Nanobody mutations at a modelled cyclase interface

Target, a cyclase from Actinomycetota (possibly a single domain): MPTLHIEHAIADFAQWTAAFDRFAEFRARAGVRAHRVQRPVDDPAYVVIDLDFDTTGEAQKFLRFLQEQVWPSRENAPALIGTPQTKILEPADRRTS

Starting nanobody, numbered sequentially along the chain: QVQLVESGGGLVQAGGSLRLSCAASGFTSSDFGMGWYRQAPGKEREFVAAIDSYFDLTYYADSVKGRFTISRDNAKNTVYLQMNSLKPEDTAVYYCAVKLKFSPSMVEGYAYWGQGTQVTVSS

Co-folded model of the target and the binder:
């Protein structure tokens, strides 16, 4: 199951959480199967998000949506500081013998 | 300038079908969704259906779920409303609308509106 990994600085975690939660139904309908939200132990002004999808194509499409429509918008991303760092990840296969 | 041109309205017997079209033009940036509203005589305009531009997610008023289907041809900037199993209470002027700014609400945020097309469903 591929994962869109996102991390970035934030102005306020409660503000970020409120904005994130407004999109809950939209995320589910747009293909996000599960999410995880974490914060660095030593940096309370930062967030790490993983979003799981069925396909890498869905993850890529959702990343473009965030880049084009959500992150540039103060109304939709009021707590965002700086430019999010992202990776689209897949399970790494390991050979066994 | 934004232009929205509706077509496909008319008179139909109850239980019948109609397909509405709305061609959109005149914006220089991508839209974020198109939808349909309707207004019956003596009533307020009400939401019918919408489709977003990124994921083609569809939204319907409860009164039309299962009977109406919204779809979109992005190459033509045209949205369609397939209306099946029509009832006399579906009689209204149907308006096409477009939003040019994303929001998670598909019911609000429509800034531009067409002139409307009449749908009349006889009993």
């Amino acid at each position: 199951m591929p994962t869109l990994h996102i991390e970035h600085a934030i102005a306020d975690f409660a503000q970020w959480t409120a904005a994130f939660d407004r999109f809950a139904e939209f995320r589910a309908r747009a293909g996000v199967r599960a999410h995880r939200v974490q914060r660095p132990v030593d940096d309370p002004a930062y967030v790490v998000i993983d979003l799981d999808f069925d396909t890498t194509g869905e993850a890529q499409k959702f990343l473009r949506f965030l880049q084009e429509q959500v992150w540039p918008s103060r109304e939709n991303a009021p707590a965002l500081i700086g430019t999010p760092q992202t990776k689209i990840l897949e399970p790494a296969d390991r050979r066994t013998s | 300038q934004v232009q929205l041109v509706e077509s496909g309205g008319g008179l139909v017997q109850a239980g019948g079908s109609l397909r509405l079209s709305c061609a959109a033009s005149g914006f220089t940036s991508s839209d974020f969704g198109m939808g349909w509203y309707r207004q019956a005589p003596g009533k307020e305009r009400e939401f019918v259906a919408a489709i977003d531009s990124y994921f083609d997610l569809t939204y319907y008023a409860d009164s039309v779920k299962g009977r109406f289907t919204i779809s979109r041809d992005n190459a033509k900037n045209t949205v369609y409303l397939q209306m099946n199993s029509l009832k006399p209470e579906d009689t209204a002027v149907y308006y096409c609308a477009v939003k040019l700014k994303f929001s998670p609400s598909m019911v609000e945020g429509y800034a531009y509106w067409g002139q409307g097309t009449q749908v009349t469903v006889s009993s």

All structures were computed, and each binding outcome is a prediction from a modelled interface, not a measurement.

(1) Y54T, in CDR2, weakened the modelled interaction relative to the starting design, the initial reference. Tyr54 had packed against target Phe65, Glu68 and Gln69 and hydrogen-bonded to Glu68. Threonine reached only Phe65, probably being too short to span this helical surface.

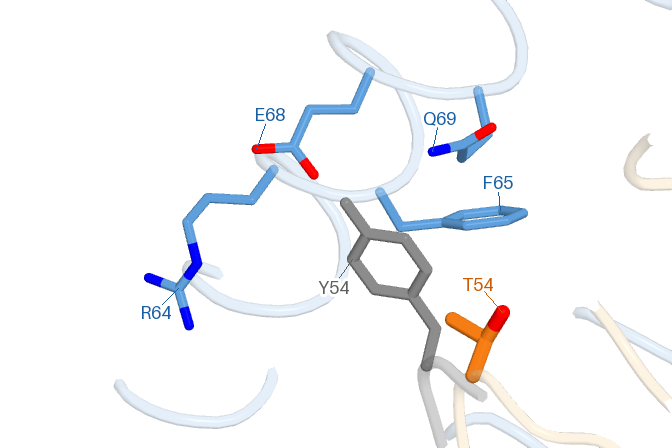
Y54T beside Arg64, Phe65, Glu68 and Gln69, with the old side chain gray, the new one orange and target residues blue. The close-ups each come from a single predicted structure, whose polar contacts are dashed; the discussion ignores those that don't recur across predictions.

(2) With F32W, in CDR1, the modelled interface improved greatly. Phe32 had rested on target Gln69, whereas tryptophan lay against Phe65. Gln69 gained hydrogen bonds from the binder's Tyr54 and the backbones of Leu100 and Phe102, which apparently outweighed the loss of binder Lys101's salt bridge to target Glu75. This mutant became the reference.

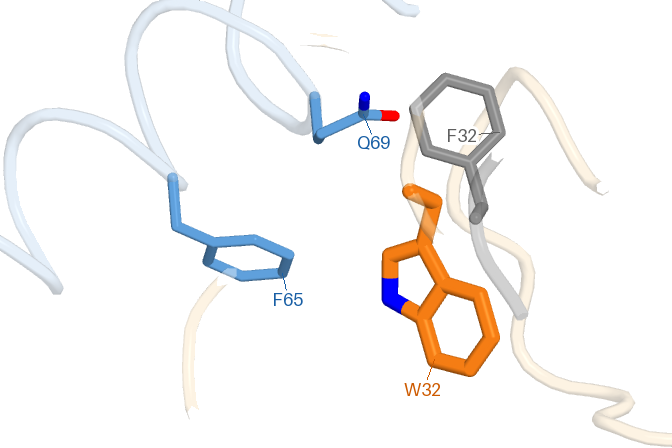
F32W with target Phe65 and Gln69.

(3) Combining S30E, Y59T and P104N made the modelled interaction much weaker. In CDR1, Glu30 lost serine's backbone hydrogen bond to target Gln69, and in CDR2, Thr59 lost tyrosine's marginal contacts. In CDR3, Asn104 exchanged proline's packing on target Arg22 for hydrogen bonds to Glu25 and the Phe26 backbone. The binder shifted, and no single mutation could be blamed.

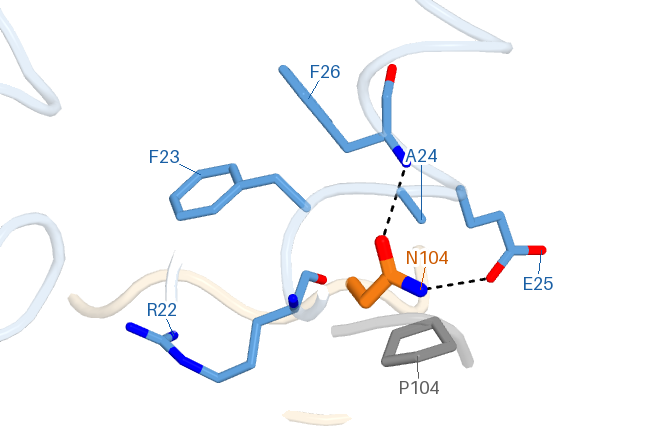
P104N near target residues Arg22 to Phe26, with the old binder superimposed on the new pose.

(4) L57Y, in CDR2, caused a large deterioration of the modelled interface. Leu57 had packed against target Phe26 and Arg29. The tyrosine may have been too bulky there, but the mutant could not be placed reliably, so its contacts offered no explanation.

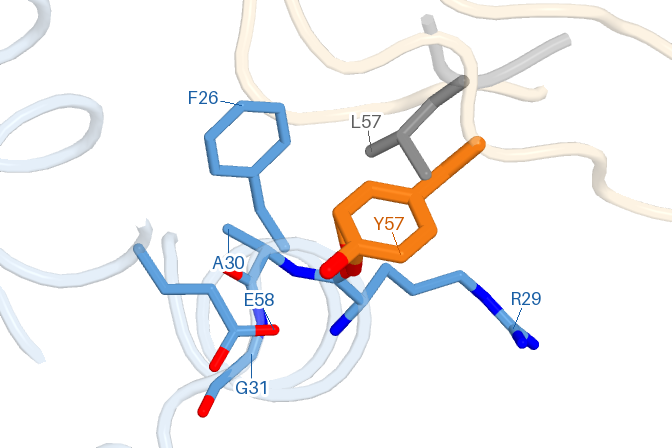
L57Y with target Phe26, Arg29, Ala30, Gly31 and Glu58.

(5) The modelled interaction was much weaker with Y54N. Tyrosine had covered target Arg64, Phe65, Glu68 and Gln69, hydrogen-bonding to the last two. Asparagine made only a backbone hydrogen bond to Lys61, and the CDR3 backbone bonds to Gln69 disappeared. A small polar group seemed a poor substitute for the ring.

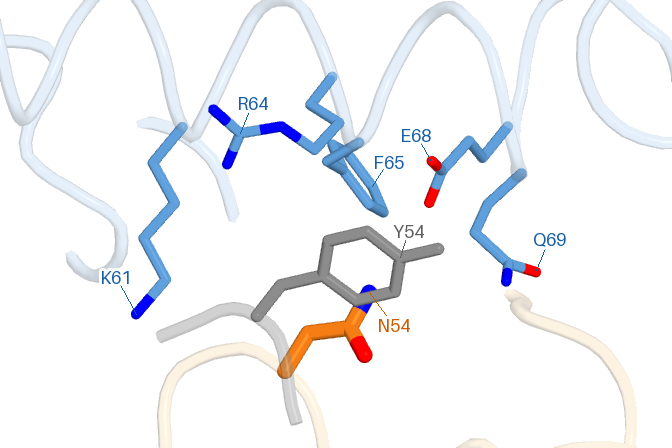
Y54N with target Lys61, Arg64, Phe65, Glu68 and Gln69.

(6) F102W, in CDR3, left the modelled interface essentially unchanged, and the reference was retained. Like phenylalanine, tryptophan packed against target Phe23, Phe65, Gln69 and Asn76, with backbone hydrogen bonds to the last two. It lost contact with Phe26, but the site appeared to accept either large aromatic residue.

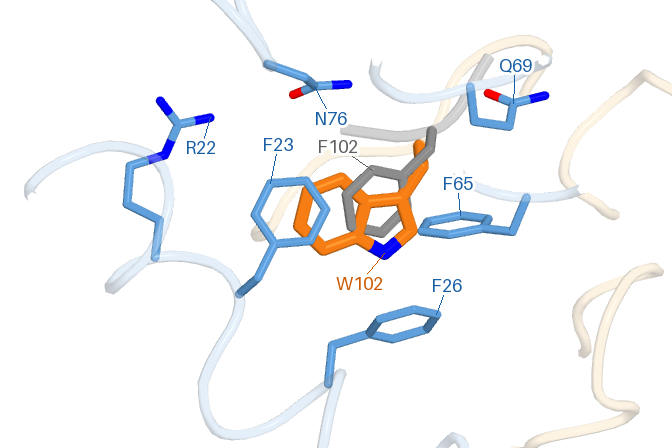
F102W among target Arg22, Phe23, Phe26, Phe65, Gln69 and Asn76.

(7) F102P sharply weakened the modelled interaction. Proline still touched target Phe65 and Gln69 but no longer reached Phe23 or Phe26. The backbone bonds from binder positions 100 and 102 to Gln69 were also lost. Proline has neither an aromatic ring nor a backbone NH, and both absences may have mattered.

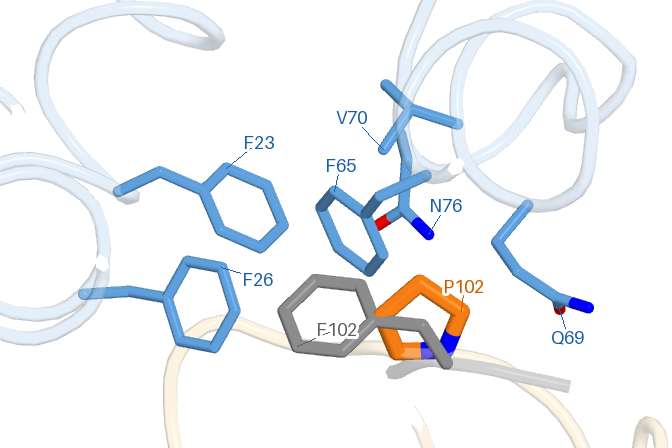
F102P among target Phe23, Phe26, Phe65, Gln69, Val70 and Asn76.

(8) The modelled interface deteriorated markedly with F55L, in CDR2. Phe55 had sat between two target helices, against Phe26, Ala30, Lys61, Phe62 and Phe65. Leucine kept only Lys61, and the binder shifted, moving its Tyr54 from Glu68 toward Phe26 and Ala30. Hydrophobicity alone seemed insufficient to hold this aromatic site.

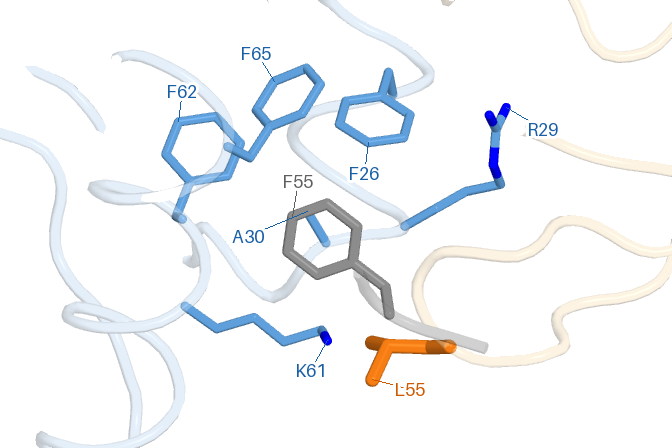
F55L with target Phe26, Arg29, Ala30, Lys61, Phe62 and Phe65.

(9) Together, the CDR2 mutations Y54I, F55Y and Y59V gave a much weaker modelled interaction. Ile54 kept target Phe65 but lost the hydrogen bonds to Glu68 and Gln69, and Tyr55 lost Phe62 and Phe65. Val59 gained packing on target Arg29 and the salt bridge to Glu75 returned, without compensating. The individual effects could not be separated.

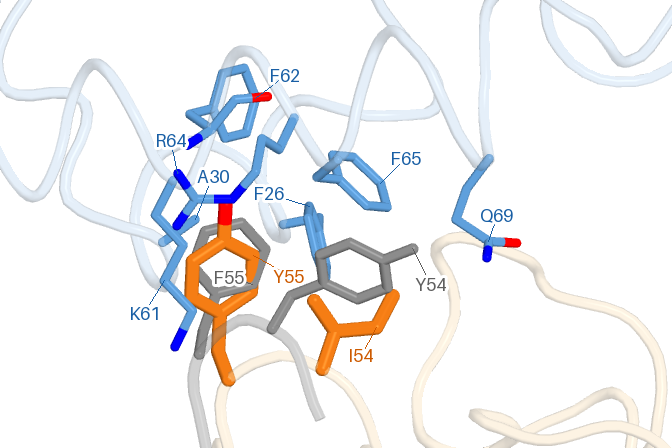
F55Y and Y54I with target Phe26, Ala30, Lys61, Phe62, Arg64, Phe65 and Gln69.

(10) L100T, in CDR3, strengthened the modelled interaction and was carried into the new reference alongside F32W. Both leucine and threonine contacted the target only through a backbone hydrogen bond to Gln69. Elsewhere, binder Tyr59 gained packing on target Arg29. The local contacts did not explain the gain, although an effect on loop shape was possible.

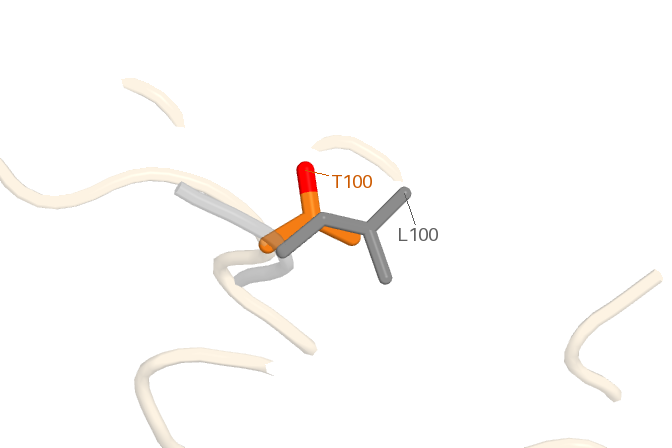
L100T, with no target residue near enough to be drawn.

(11) For the combination of W32E, Y54M and F55Y, the modelled interface deteriorated severely. Glu32 hydrogen-bonded to target Gln69 but gave up tryptophan's packing on Phe26 and Phe65. Met54 lost Glu68 and Gln69, and Tyr55 lost Phe62. Reduced aromatic packing was a plausible cause, though no one mutation was isolated.

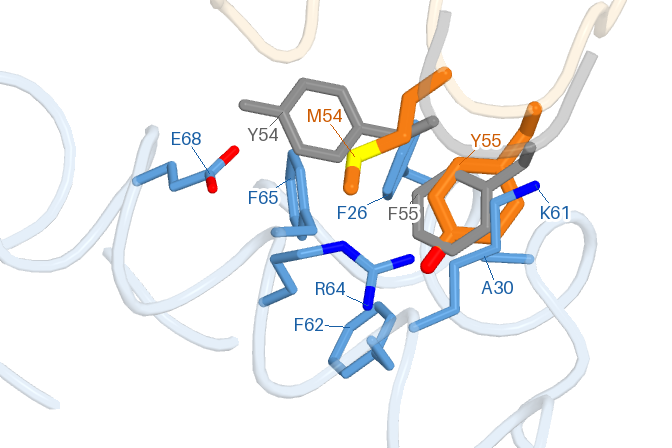
F55Y and Y54M with target Phe26, Ala30, Lys61, Phe62, Arg64, Phe65 and Glu68.

(12) F102H made the modelled interaction far weaker. Histidine formed hydrogen bonds with target Gln69 and touched Ser73, but abandoned Phe23, Phe26 and Phe65. Binder Thr100 also lost its bond to Gln69. A smaller, polar ring appeared ill suited to this hydrophobic cluster.

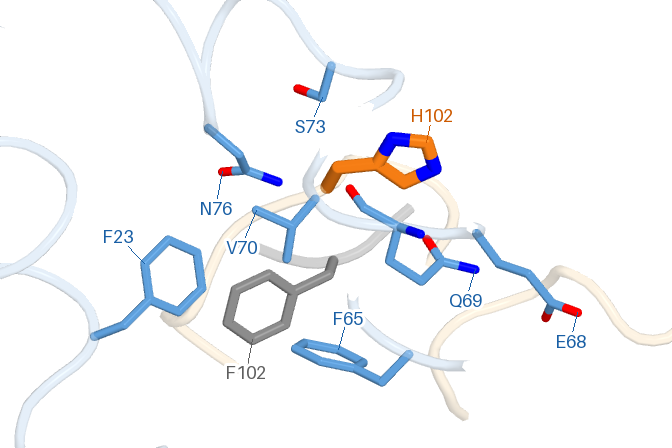
F102H with target Phe23, Phe65, Glu68, Gln69, Val70, Ser73 and Asn76.

(13) With Y54V, the modelled interface deteriorated. Valine only grazed target Lys61, giving up tyrosine's packing along the helix and its hydrogen bond to Glu68. Like threonine and asparagine, it probably lacked the necessary reach.

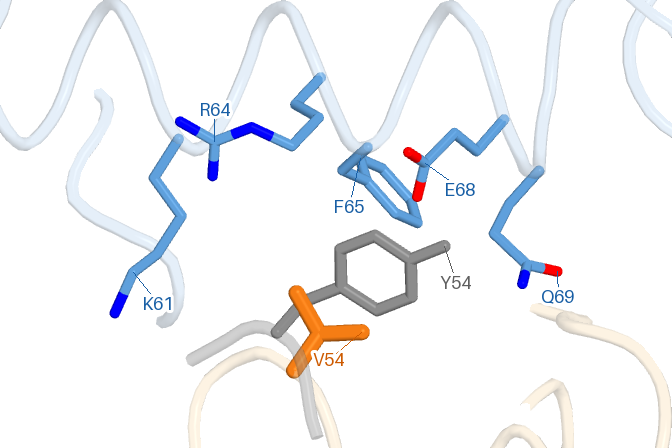
Y54V with target Lys61, Arg64, Phe65, Glu68 and Gln69.

(14) A much weaker modelled interaction followed F102V. Valine retained packing on target Phe65 and Gln69 but lost Phe23, Phe26 and the backbone bond to Gln69. The resemblance to proline suggested that an available backbone NH was not enough without a large side chain.

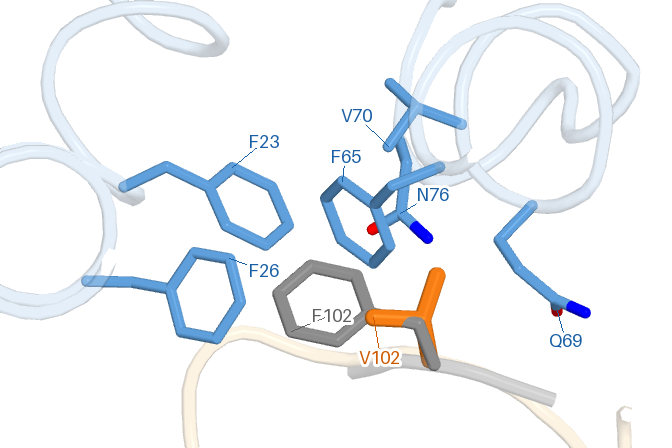
F102V among target Phe23, Phe26, Phe65, Gln69, Val70 and Asn76.

(15) F102I also produced a large deterioration of the modelled interface. Isoleucine reached target Phe23 as well as Phe65, yet Phe26 and the backbone bonds from binder positions 100 and 102 to Gln69 were lost. Because tryptophan had dispensed with Phe26 harmlessly, a large aromatic ring that held the loop against Gln69 seemed the likelier requirement.

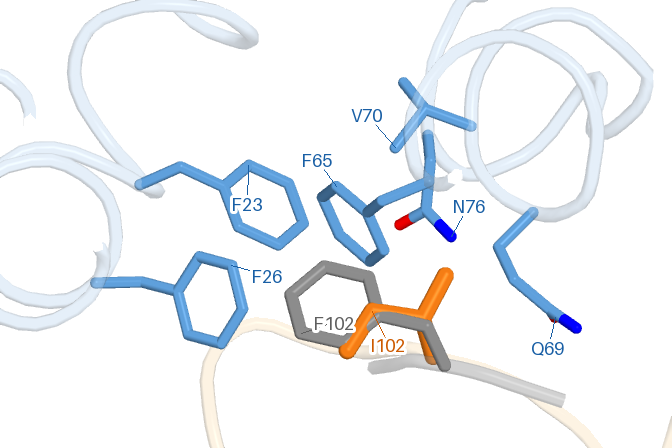
F102I among target Phe23, Phe26, Phe65, Gln69, Val70 and Asn76.

(16) The modelled interaction weakened greatly with L57D. Aspartate formed a salt bridge with target Arg29 in place of leucine's packing on Phe26 and Arg29, while binder Tyr54 lost its contact with target Arg64 and its bond to Glu68. Charge pairing apparently could not replace nonpolar contact here.

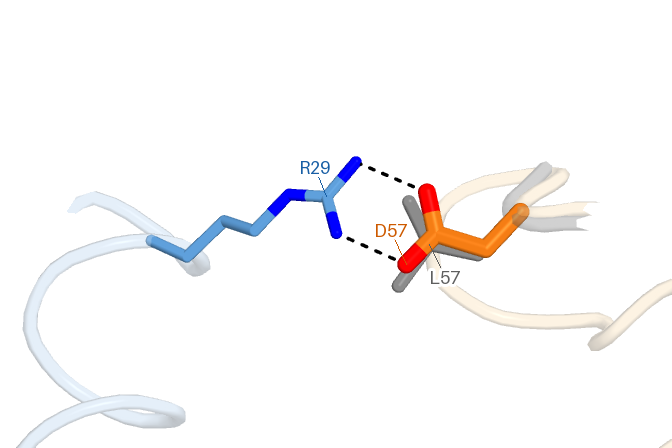
L57D with target Arg29, the old binder being superimposed on the new pose.

(17) W32F, L57I and P104L together improved the modelled interface, and all were kept. The restored Phe32 packed against target Phe26 and Phe65, as tryptophan had. Ile57 added Ala30 to leucine's contacts with Phe26 and Arg29, and Leu104 added Arg22 to proline's contact with Phe23. Broader hydrophobic coverage may have accounted for the gain, but no mutation could be credited alone.

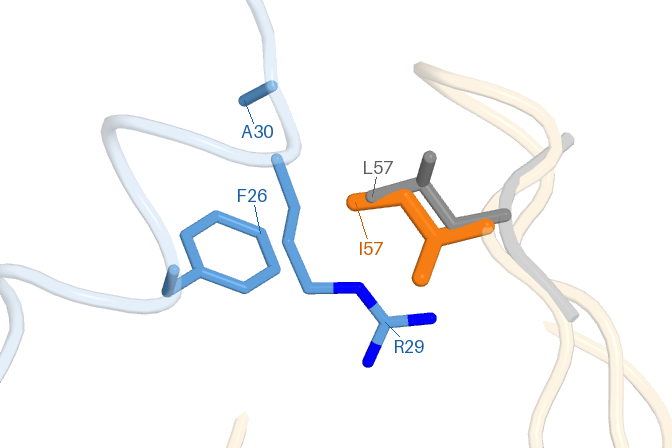
L57I with target Phe26, Arg29 and Ala30.

This last mutant was the best overall, with a confidently predicted interface and a much stronger modelled interaction than the starting design. It differed from the start by L57I, L100T and P104L.

Final sequence: QVQLVESGGGLVQAGGSLRLSCAASGFTSSDFGMGWYRQAPGKEREFVAAIDSYFDITYYADSVKGRFTISRDNAKNTVYLQMNSLKPEDTAVYYCAVKTKFSLSMVEGYAYWGQGTQVTVSS

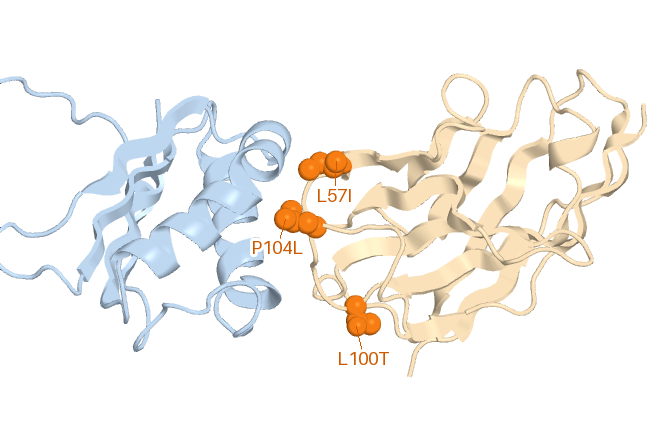
The final complex, with the target pale blue, the binder pale orange and side chains differing from the start shown as orange spheres.

Overall, the predictions favored a binder that covered the target's helical cluster of Phe23, Phe26, Phe62 and Phe65 while hydrogen-bonding to Glu68 and Gln69. Aromatic binder residues carried this interface: tyrosine at 54 for its reach and its bond to Glu68, phenylalanine at 55 between the helices, and phenylalanine or tryptophan at 102 and 32. Around them, the models preferred leucine or isoleucine at 57 and threonine over leucine at 100. Leucine at 104 was supported only in combination. Backbone hydrogen bonds from binder positions 30, 100 and 102 to Gln69, from 58 to Arg29 and from 102 to Asn76 completed the site.

The predictions disfavored short side chains at 54, leucine at 55, small, aliphatic or polar residues at 102, and tyrosine or aspartate at 57. Mutants that gained a hydrogen bond or salt bridge at the expense of hydrophobic packing consistently had weaker modelled interactions.